Nanobody design against a Klebsiella pneumoniae fimbrial protein

The target is a fimbrial protein from Klebsiella pneumoniae, with this sequence: MRRRAWFPFTIDLTSCTPGADVSVYFEKDQYVSTEGRLKNTLSDGTEAENVDVELLNTRFTPINLAETPAVAADGKVARLEAIPVAVAEQDGSASLPFYARYYATDAAKAGKVAAYVNFTVVYP

The site is a patch of strands bordered by loops, and the nanobody modelled against it starts from this sequence: DVQLQASGGGSVQAGGSLRLSCVASQNLSFRTALGWYRQVPGSQRERVALIHASVTVYAGSVEGRFTISRDNAKNSIYLQMNNLKPEDSAVYYCRAESEYDYWGQGTQVTVSS

The target's strands present Pro8, Pro97 and Tyr99, along with the polar Thr10, Asp12 and Ser95, while its loops contribute Arg4, Thr58, Arg59, Phe60 and Ile83. Residues are numbered sequentially along each chain, not by an antibody scheme. Every structure and every effect on binding described here is a computed prediction, with nothing measured. Each trial edits the nanobody and is compared with the baseline, the best design so far.

Trial 1 is Phe30Thr + Val55Tyr. Phe30 in CDR1 only grazes target Thr10, Asp12 and Ser95, while Val55 in CDR2 rests against target Ile83 and Pro97. The pair ranks worse than the baseline. The variant cannot be placed on the target with confidence, so its contacts are unknown. Tyrosine may be too bulky for the space valine fills, though the two edits are not separated here.

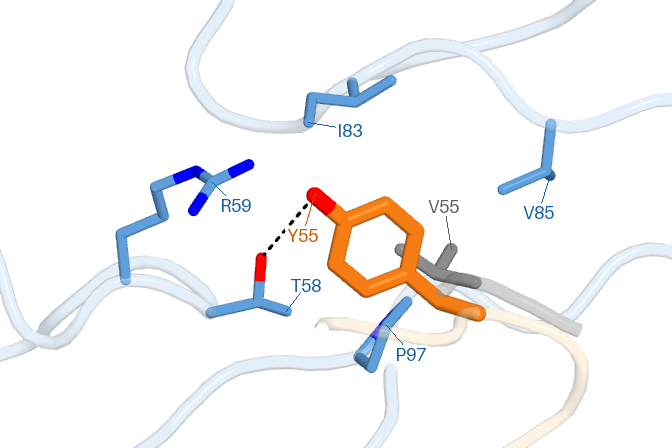
Val55Tyr beside target Ile83, Val85 and Pro97, with the old side chain in gray, the new one in orange and the target's residues in blue. In every panel, a dashed line is a polar contact in that particular model; the text follows the consensus of the predictions, so the two can differ.

Trial 2, Phe30Met + Leu50Phe, changes two residues that make only light contact: Phe30 with the same polar patch, and Leu50 in CDR2 with target Thr58 and Tyr99. It scores below the baseline, and no reliable complex emerges. A light contact need not mean spare room, and a rigid ring at position 50 might fit less easily than leucine.

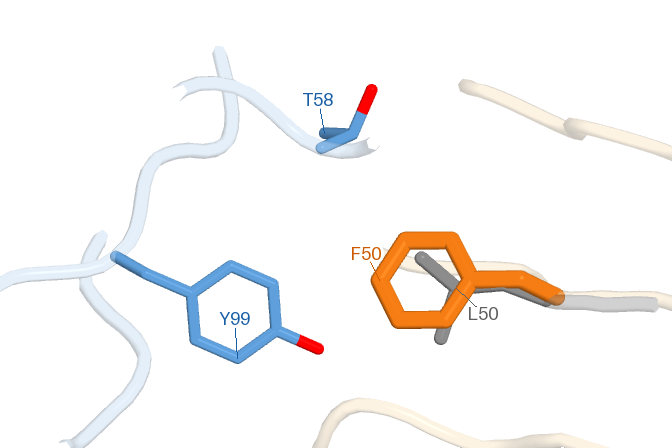
Leu50Phe with target Thr58 and Tyr99.

Trial 3 combines Ala33Thr + Leu50Met + Ser98Glu. Ala33 in CDR1 sits against target Pro8, which Ser98 in CDR3 just reaches, and Leu50 skims target Thr58 and Tyr99. The combination ranks far worse and has no dependable placement. Putting a hydroxyl and a charge near the nonpolar Pro8 ring could be costly, but any of the three edits may be responsible.

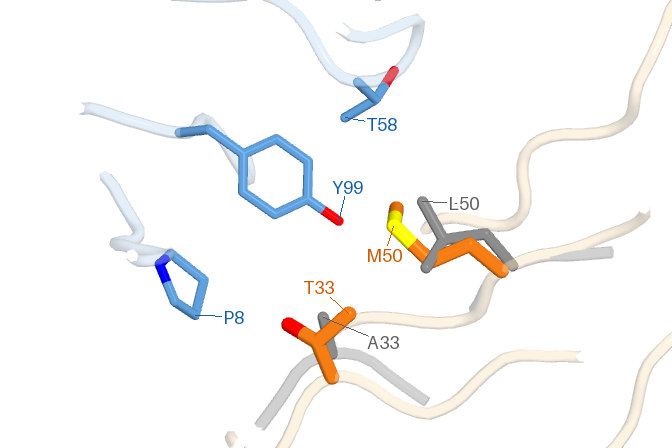
Leu50Met and Ala33Thr near target Pro8, Thr58 and Tyr99.

In trial 4 the edits are Phe30Tyr + His52Ser. Phe30 is at the fringe of target Thr10, Asp12 and Ser95, whereas His52 in CDR2 lies against both target Pro8 and Pro97. Together the edits are expected to hurt a great deal. The model leaves the arrangement uncertain, but a plausible cause is that serine is too small to cover the prolines as the histidine ring does.

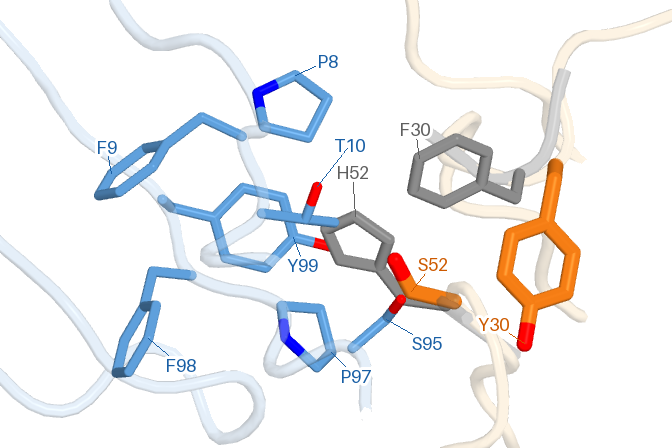
His52Ser and Phe30Tyr with target Pro8, Thr10, Ser95 and Pro97.

Trial 5 is Ala33Pro alone, at the CDR1 alanine that contacts target Pro8. It ranks better and becomes the baseline. Pro33 keeps that contact, while the nanobody's Glu97 gives up its own contact with Pro8. Proline offers a compact nonpolar surface and restricts the backbone, so it may fit the target's ring more snugly or steady CDR1. The contacts alone do not settle the reason.

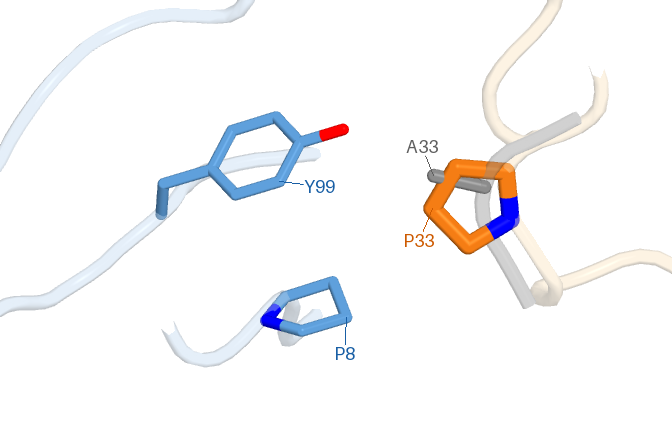
Ala33Pro next to target Pro8 and Tyr99.

Trial 6 makes Arg31Lys + Ser54Asp + Val55Phe. Arg31 in CDR1 lies along target Thr10 and forms a salt bridge with target Asp12. In CDR2, Ser54 brushes target Val85, and Val55 meets target Ile83 and Pro97. The variant scores far below the baseline and is not confidently docked. Lysine keeps the charge but lacks arginine's reach and forked hydrogen-bonding group, and phenylalanine puts a large ring at position 55. Either could contribute, as could the new aspartate.

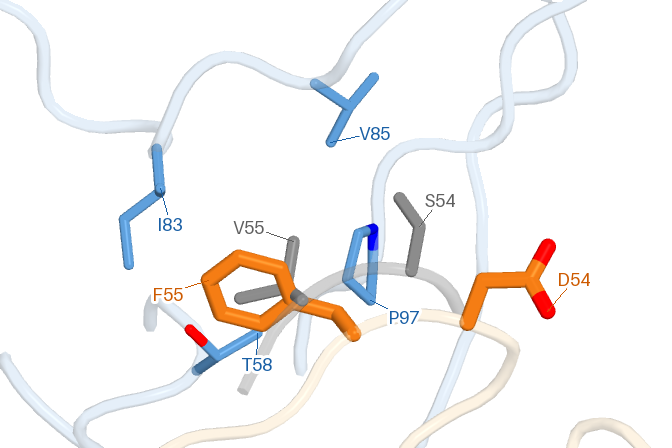
Val55Phe and Ser54Asp among target Thr58, Ile83, Val85 and Pro97.

Trial 7 pairs Ala53Thr + Tyr100Asp. Ala53 in CDR2 scarcely reaches target Ser95, and Tyr100 in CDR3 leans on target Met1. The pair scores above the baseline, and both edits are carried forward with Pro33. Thr53 now sits against target Ser95 and hydrogen-bonds to its backbone, and Asp100 makes a backbone hydrogen bond to target Arg4. The nanobody's framework Arg47 loses its hydrogen bond to the backbone of target Thr58. The new bonds probably outweigh that loss, and a negative charge may suit the target's arginine-rich N-terminus, but neither edit can be credited alone.

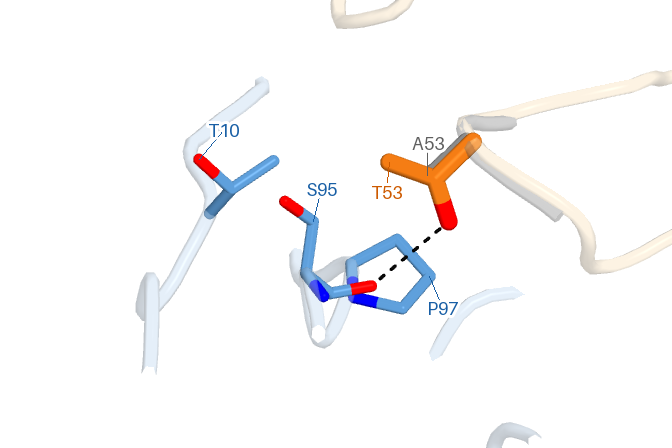
Ala53Thr with target Thr10, Ser95 and Pro97.

Trial 8, Val57Asn, changes a CDR2 valine that lies against target Thr58 and Arg59. The edit is expected to hurt. Asn57 gains a hydrogen bond to the Thr58 backbone and stays against Arg59, but its close packing with Thr58 goes, as does that of the nanobody's Glu97 with target Tyr99. The added bond apparently does not repay the loss of valine's branched shape.

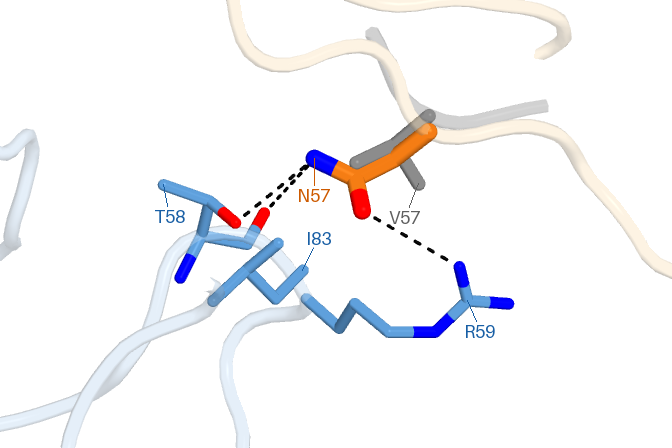
Val57Asn beside target Thr58, Arg59 and Ile83.

Trial 9 is Arg31Asn + His52Met + Ser98Thr. In the baseline, Arg31 engages target Thr10 and Asp12, His52 covers target Pro8 and Pro97, and Ser98 has a backbone hydrogen bond to target Arg4. This set ranks far worse, with no trustworthy geometry to inspect. Short, neutral asparagine cannot form the salt bridge to Asp12, which is one likely cost among the three edits.

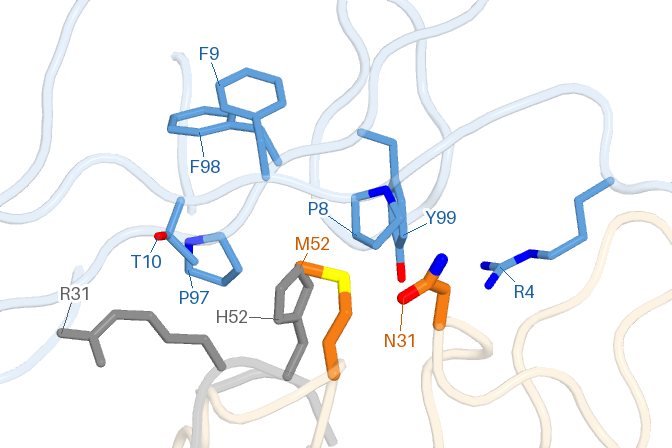
His52Met and Arg31Asn with target Pro8, Thr10, Pro97 and Tyr99.

Trial 10 touches all three CDRs with Pro33Ile + Thr53Met + Asp101Ala. Pro33 contacts target Pro8, Thr53 bonds to the backbone of target Ser95, and Asp101 in CDR3 has marginal contact with target Arg4. The result scores far below the baseline, and its position on the target is unresolved. It gives up a backbone constraint, a hydroxyl and a negative charge at once, and any of them may matter.

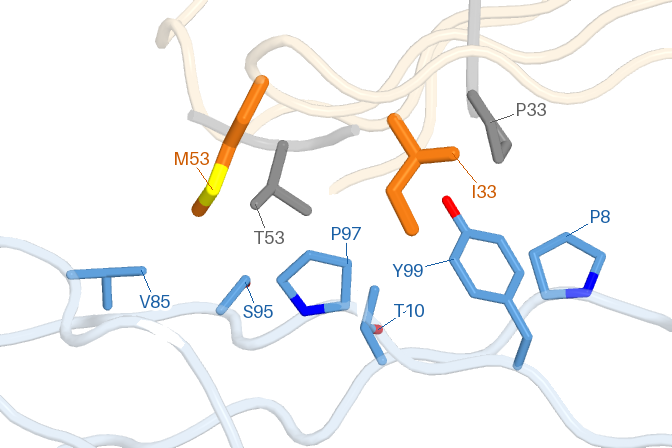
Thr53Met and Pro33Ile near target Pro8, Ser95, Pro97 and Tyr99.

Trial 11 is the single edit Asp101Pro, at the aspartate just within reach of target Arg4. It ranks far worse, and the prediction settles on no convincing complex. So faint a contact does not explain so large a drop. The aspartate's charge may attract the arginine from a distance, or proline may distort the stretch of CDR3 whose backbone bonds to it.

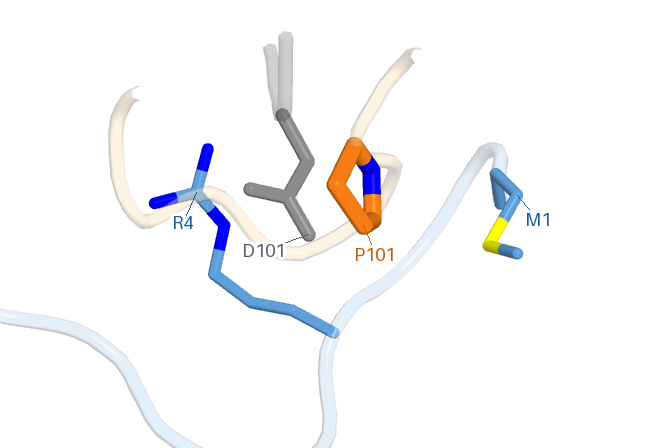
Asp101Pro, laid onto the baseline's pose, with target Met1 and Arg4.

In trial 12, Arg31Pro replaces the arginine that runs along target Thr10 and pairs with target Asp12. This is expected to hurt greatly. Pro31 keeps only a glancing contact with Thr10, and the salt bridge is gone. Elsewhere in the nanobody, His52 leaves target Pro8, Arg47 trades target Phe60 for a hydrogen bond to the Thr58 backbone, and Glu97 and Asp101 settle against target Trp6 and Arg4 respectively. Losing the long, charged side chain is the likeliest cause, although proline may also bend CDR1.

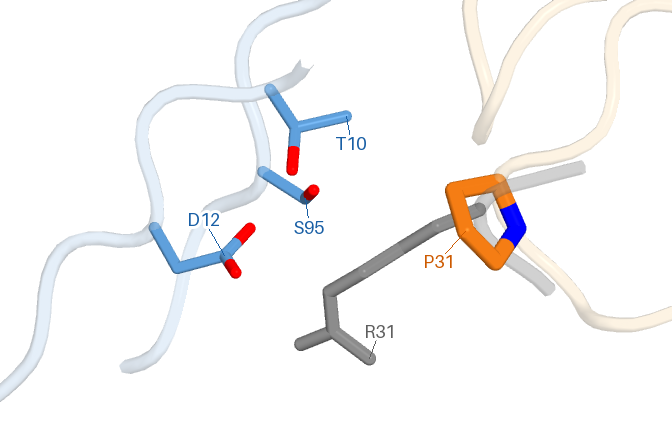
Arg31Pro with target Thr10, Asp12 and Ser95.

Trial 13 joins Leu50Thr + Ser98Thr. In the current baseline Leu50 rests on target Phe60, and Ser98 has its backbone bond to target Arg4. The variant ranks worse. Thr98 preserves that bond, but Thr50 finds no consistent partner, and the nanobody's His52 loses contact with target Pro8. This points to the shorter, more polar residue at position 50, without isolating it.

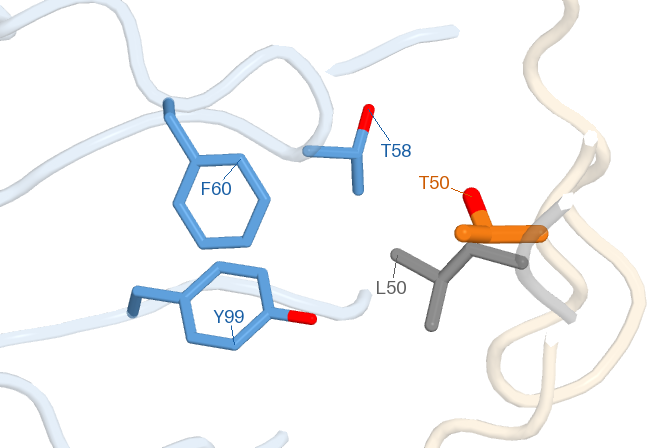
Leu50Thr beside target Thr58, Phe60 and Tyr99.

Trial 14 is His52Arg + Thr53Glu + Glu97Asn. His52 lies on target Pro8 and Pro97, Thr53 bonds to target Ser95, and Glu97 in CDR3 both presses against and hydrogen-bonds to target Tyr99. The set scores far below the baseline and yields no credible binding arrangement. Long, charged side chains may be poorly suited to these close CDR2 contacts, and asparagine may fall short of Tyr99.

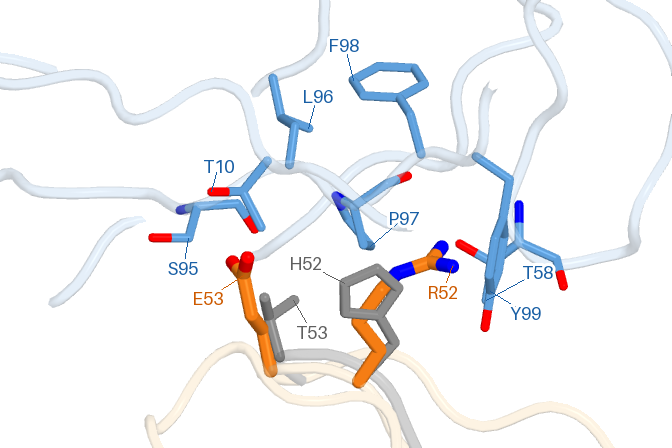
His52Arg and Thr53Glu, laid onto the baseline's pose, with target Thr10, Ser95, Pro97 and Tyr99.

Trial 15 makes Val55Tyr on its own, where the valine now nestles among target Thr58, Ile83 and Pro97. It ranks far worse, and the nanobody's placement becomes uncertain. This time the cost belongs to one edit. Along with the earlier tyrosine and phenylalanine variants, it suggests that this spot takes a small aliphatic side chain and has little room for an aromatic ring.

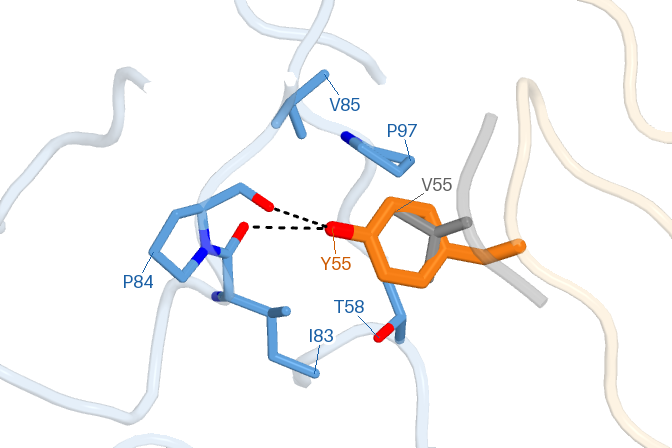
Val55Tyr among target Thr58, Ile83, Pro84, Val85 and Pro97.

Trial 16 combines Phe30Leu + Thr53His + Ser98Gln. Phe30 grazes target Ser95, Thr53 hydrogen-bonds to that residue's backbone, and Ser98 makes its backbone bond to target Arg4. The edits are expected to hurt badly, and no new contacts can be read with confidence. Histidine, like methionine and glutamate before it, may be too large for position 53, though each of these comes with other edits.

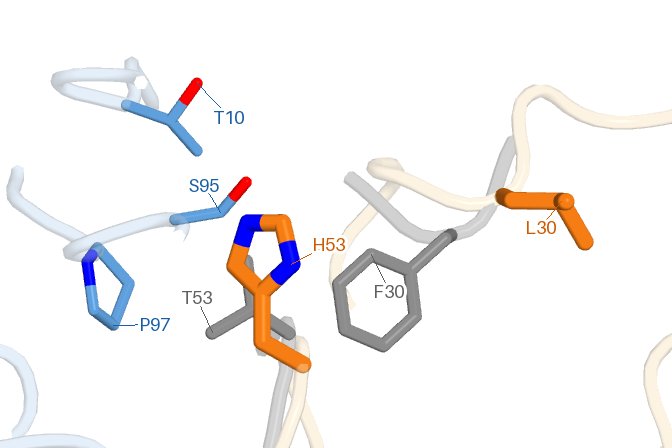
Thr53His and Phe30Leu, laid onto the baseline's pose, with target Thr10, Ser95 and Pro97.

Trial 17 is His52Met alone, at the histidine spanning target Pro8 and Pro97. It scores below the baseline. Met52 still reaches both prolines, while the nanobody's Val55 slips off target Thr58 and its Arg47 regains a hydrogen bond to that residue's backbone. Since position 52 keeps its partners, the difference may be one of shape, with a flexible chain covering them less well than a flat ring.

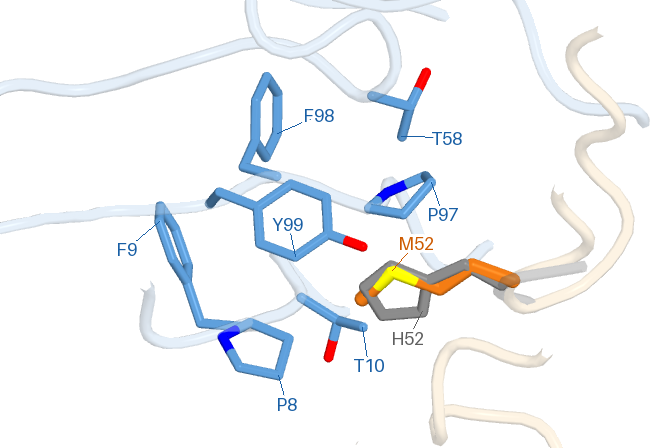
His52Met with target Pro8, Thr10, Pro97 and Tyr99.

Trial 18 is His52Phe + Val57Thr + Ser98Gly. His52 contacts target Pro8 and Pro97, Val57 lies against target Thr58 and Arg59, and Ser98 has the backbone bond to target Arg4. The set ranks better, and all three edits enter the baseline. Phe52 keeps both prolines and extends to target Thr10 and Tyr99. Thr57 retains valine's contacts and adds a hydrogen bond to the Thr58 backbone. Gly98 keeps the bond to Arg4, which needs no side chain, and the nanobody's Val55 loses touch with Thr58. The larger ring plausibly covers the strands more fully, and threonine seems to supply the bond asparagine makes while keeping valine's branched shape. How the gain divides among the edits is unknown.

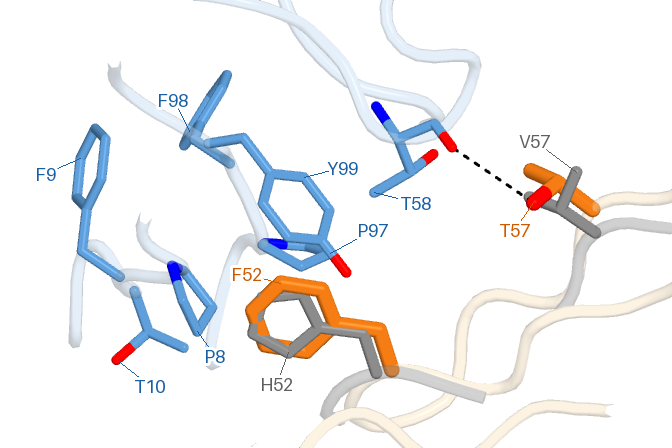
His52Phe and Val57Thr with target Pro8, Thr10, Thr58, Pro97 and Tyr99.

Trial 19 pairs Phe52Met + Glu97Arg. Phe52 covers target Pro8, Thr10, Pro97 and Tyr99, and Glu97 lies against and hydrogen-bonds to the same tyrosine. The pair scores far below the baseline, with no well-defined complex. Methionine again removes the ring, and arginine reverses a charge in the loop that meets target Arg4, so both edits may contribute.

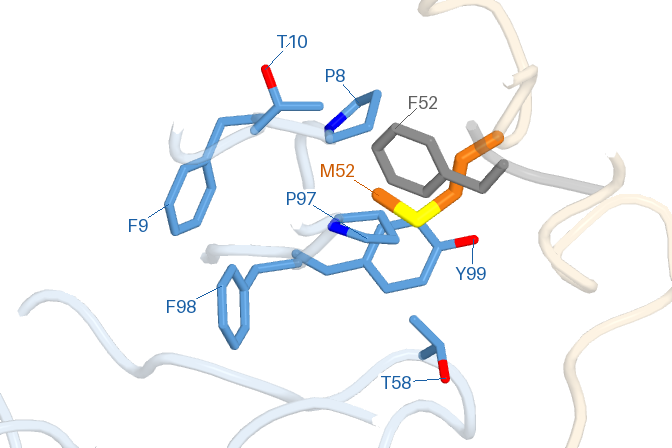
Phe52Met near target Pro8, Thr10, Pro97 and Tyr99.

The best design overall comes from trial 18 and carries Ala33Pro + His52Phe + Ala53Thr + Val57Thr + Ser98Gly + Tyr100Asp. It ranks far better than the starting nanobody, and its interface is predicted with moderate confidence. Its sequence is: DVQLQASGGGSVQAGGSLRLSCVASQNLSFRTPLGWYRQVPGSQRERVALIFTSVTTYAGSVEGRFTISRDNAKNSIYLQMNNLKPEDSAVYYCRAEGEDDYWGQGTQVTVSS

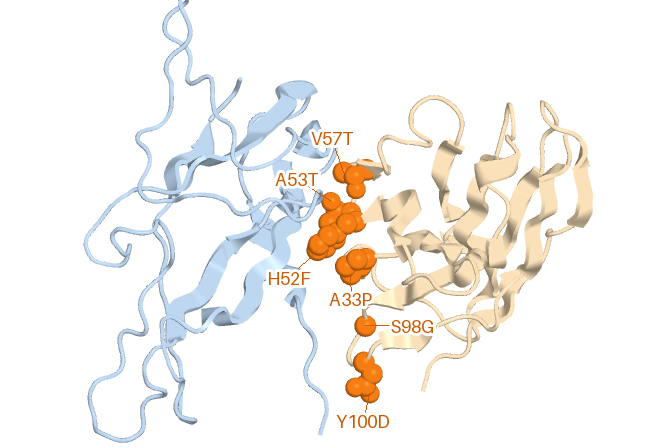
The whole final complex, with the target in pale blue, the nanobody in pale orange and the side chains that differ from the start as orange spheres.

Against this target, the predictions favor a closely fitted nonpolar center over the strands. On the nanobody that means proline at 33 against target Pro8, a flat ring at 52 across target Pro8 and Pro97, and a small aliphatic residue at 55 against target Ile83 and Pro97. Phenylalanine supplies the ring in the best design, where it and Leu50 also meet target Tyr99. Small, branched threonines at 53 and 57 add hydrogen bonds to the backbone of target Ser95 and Thr58. The support for these threonines and for Phe52 comes only from combined edits.

Around that center, the predictions favor complementary polar groups. The nanobody's Arg31 pairs with target Asp12, its framework Glu63 pairs with target Arg59, and its Glu97 hydrogen-bonds to target Tyr99. An acidic CDR3 holds target Arg4 through backbone bonds at 98 and 100 and a salt bridge from Asp101. The clearest things to avoid, each seen as a single edit, are tyrosine at 55 and proline at 31 or 101, followed by methionine at 52 and asparagine at 57. Larger residues at 53 and replacements of Phe30, Leu50 or Glu97 appear only in combinations that rank worse, so the case against them is less certain.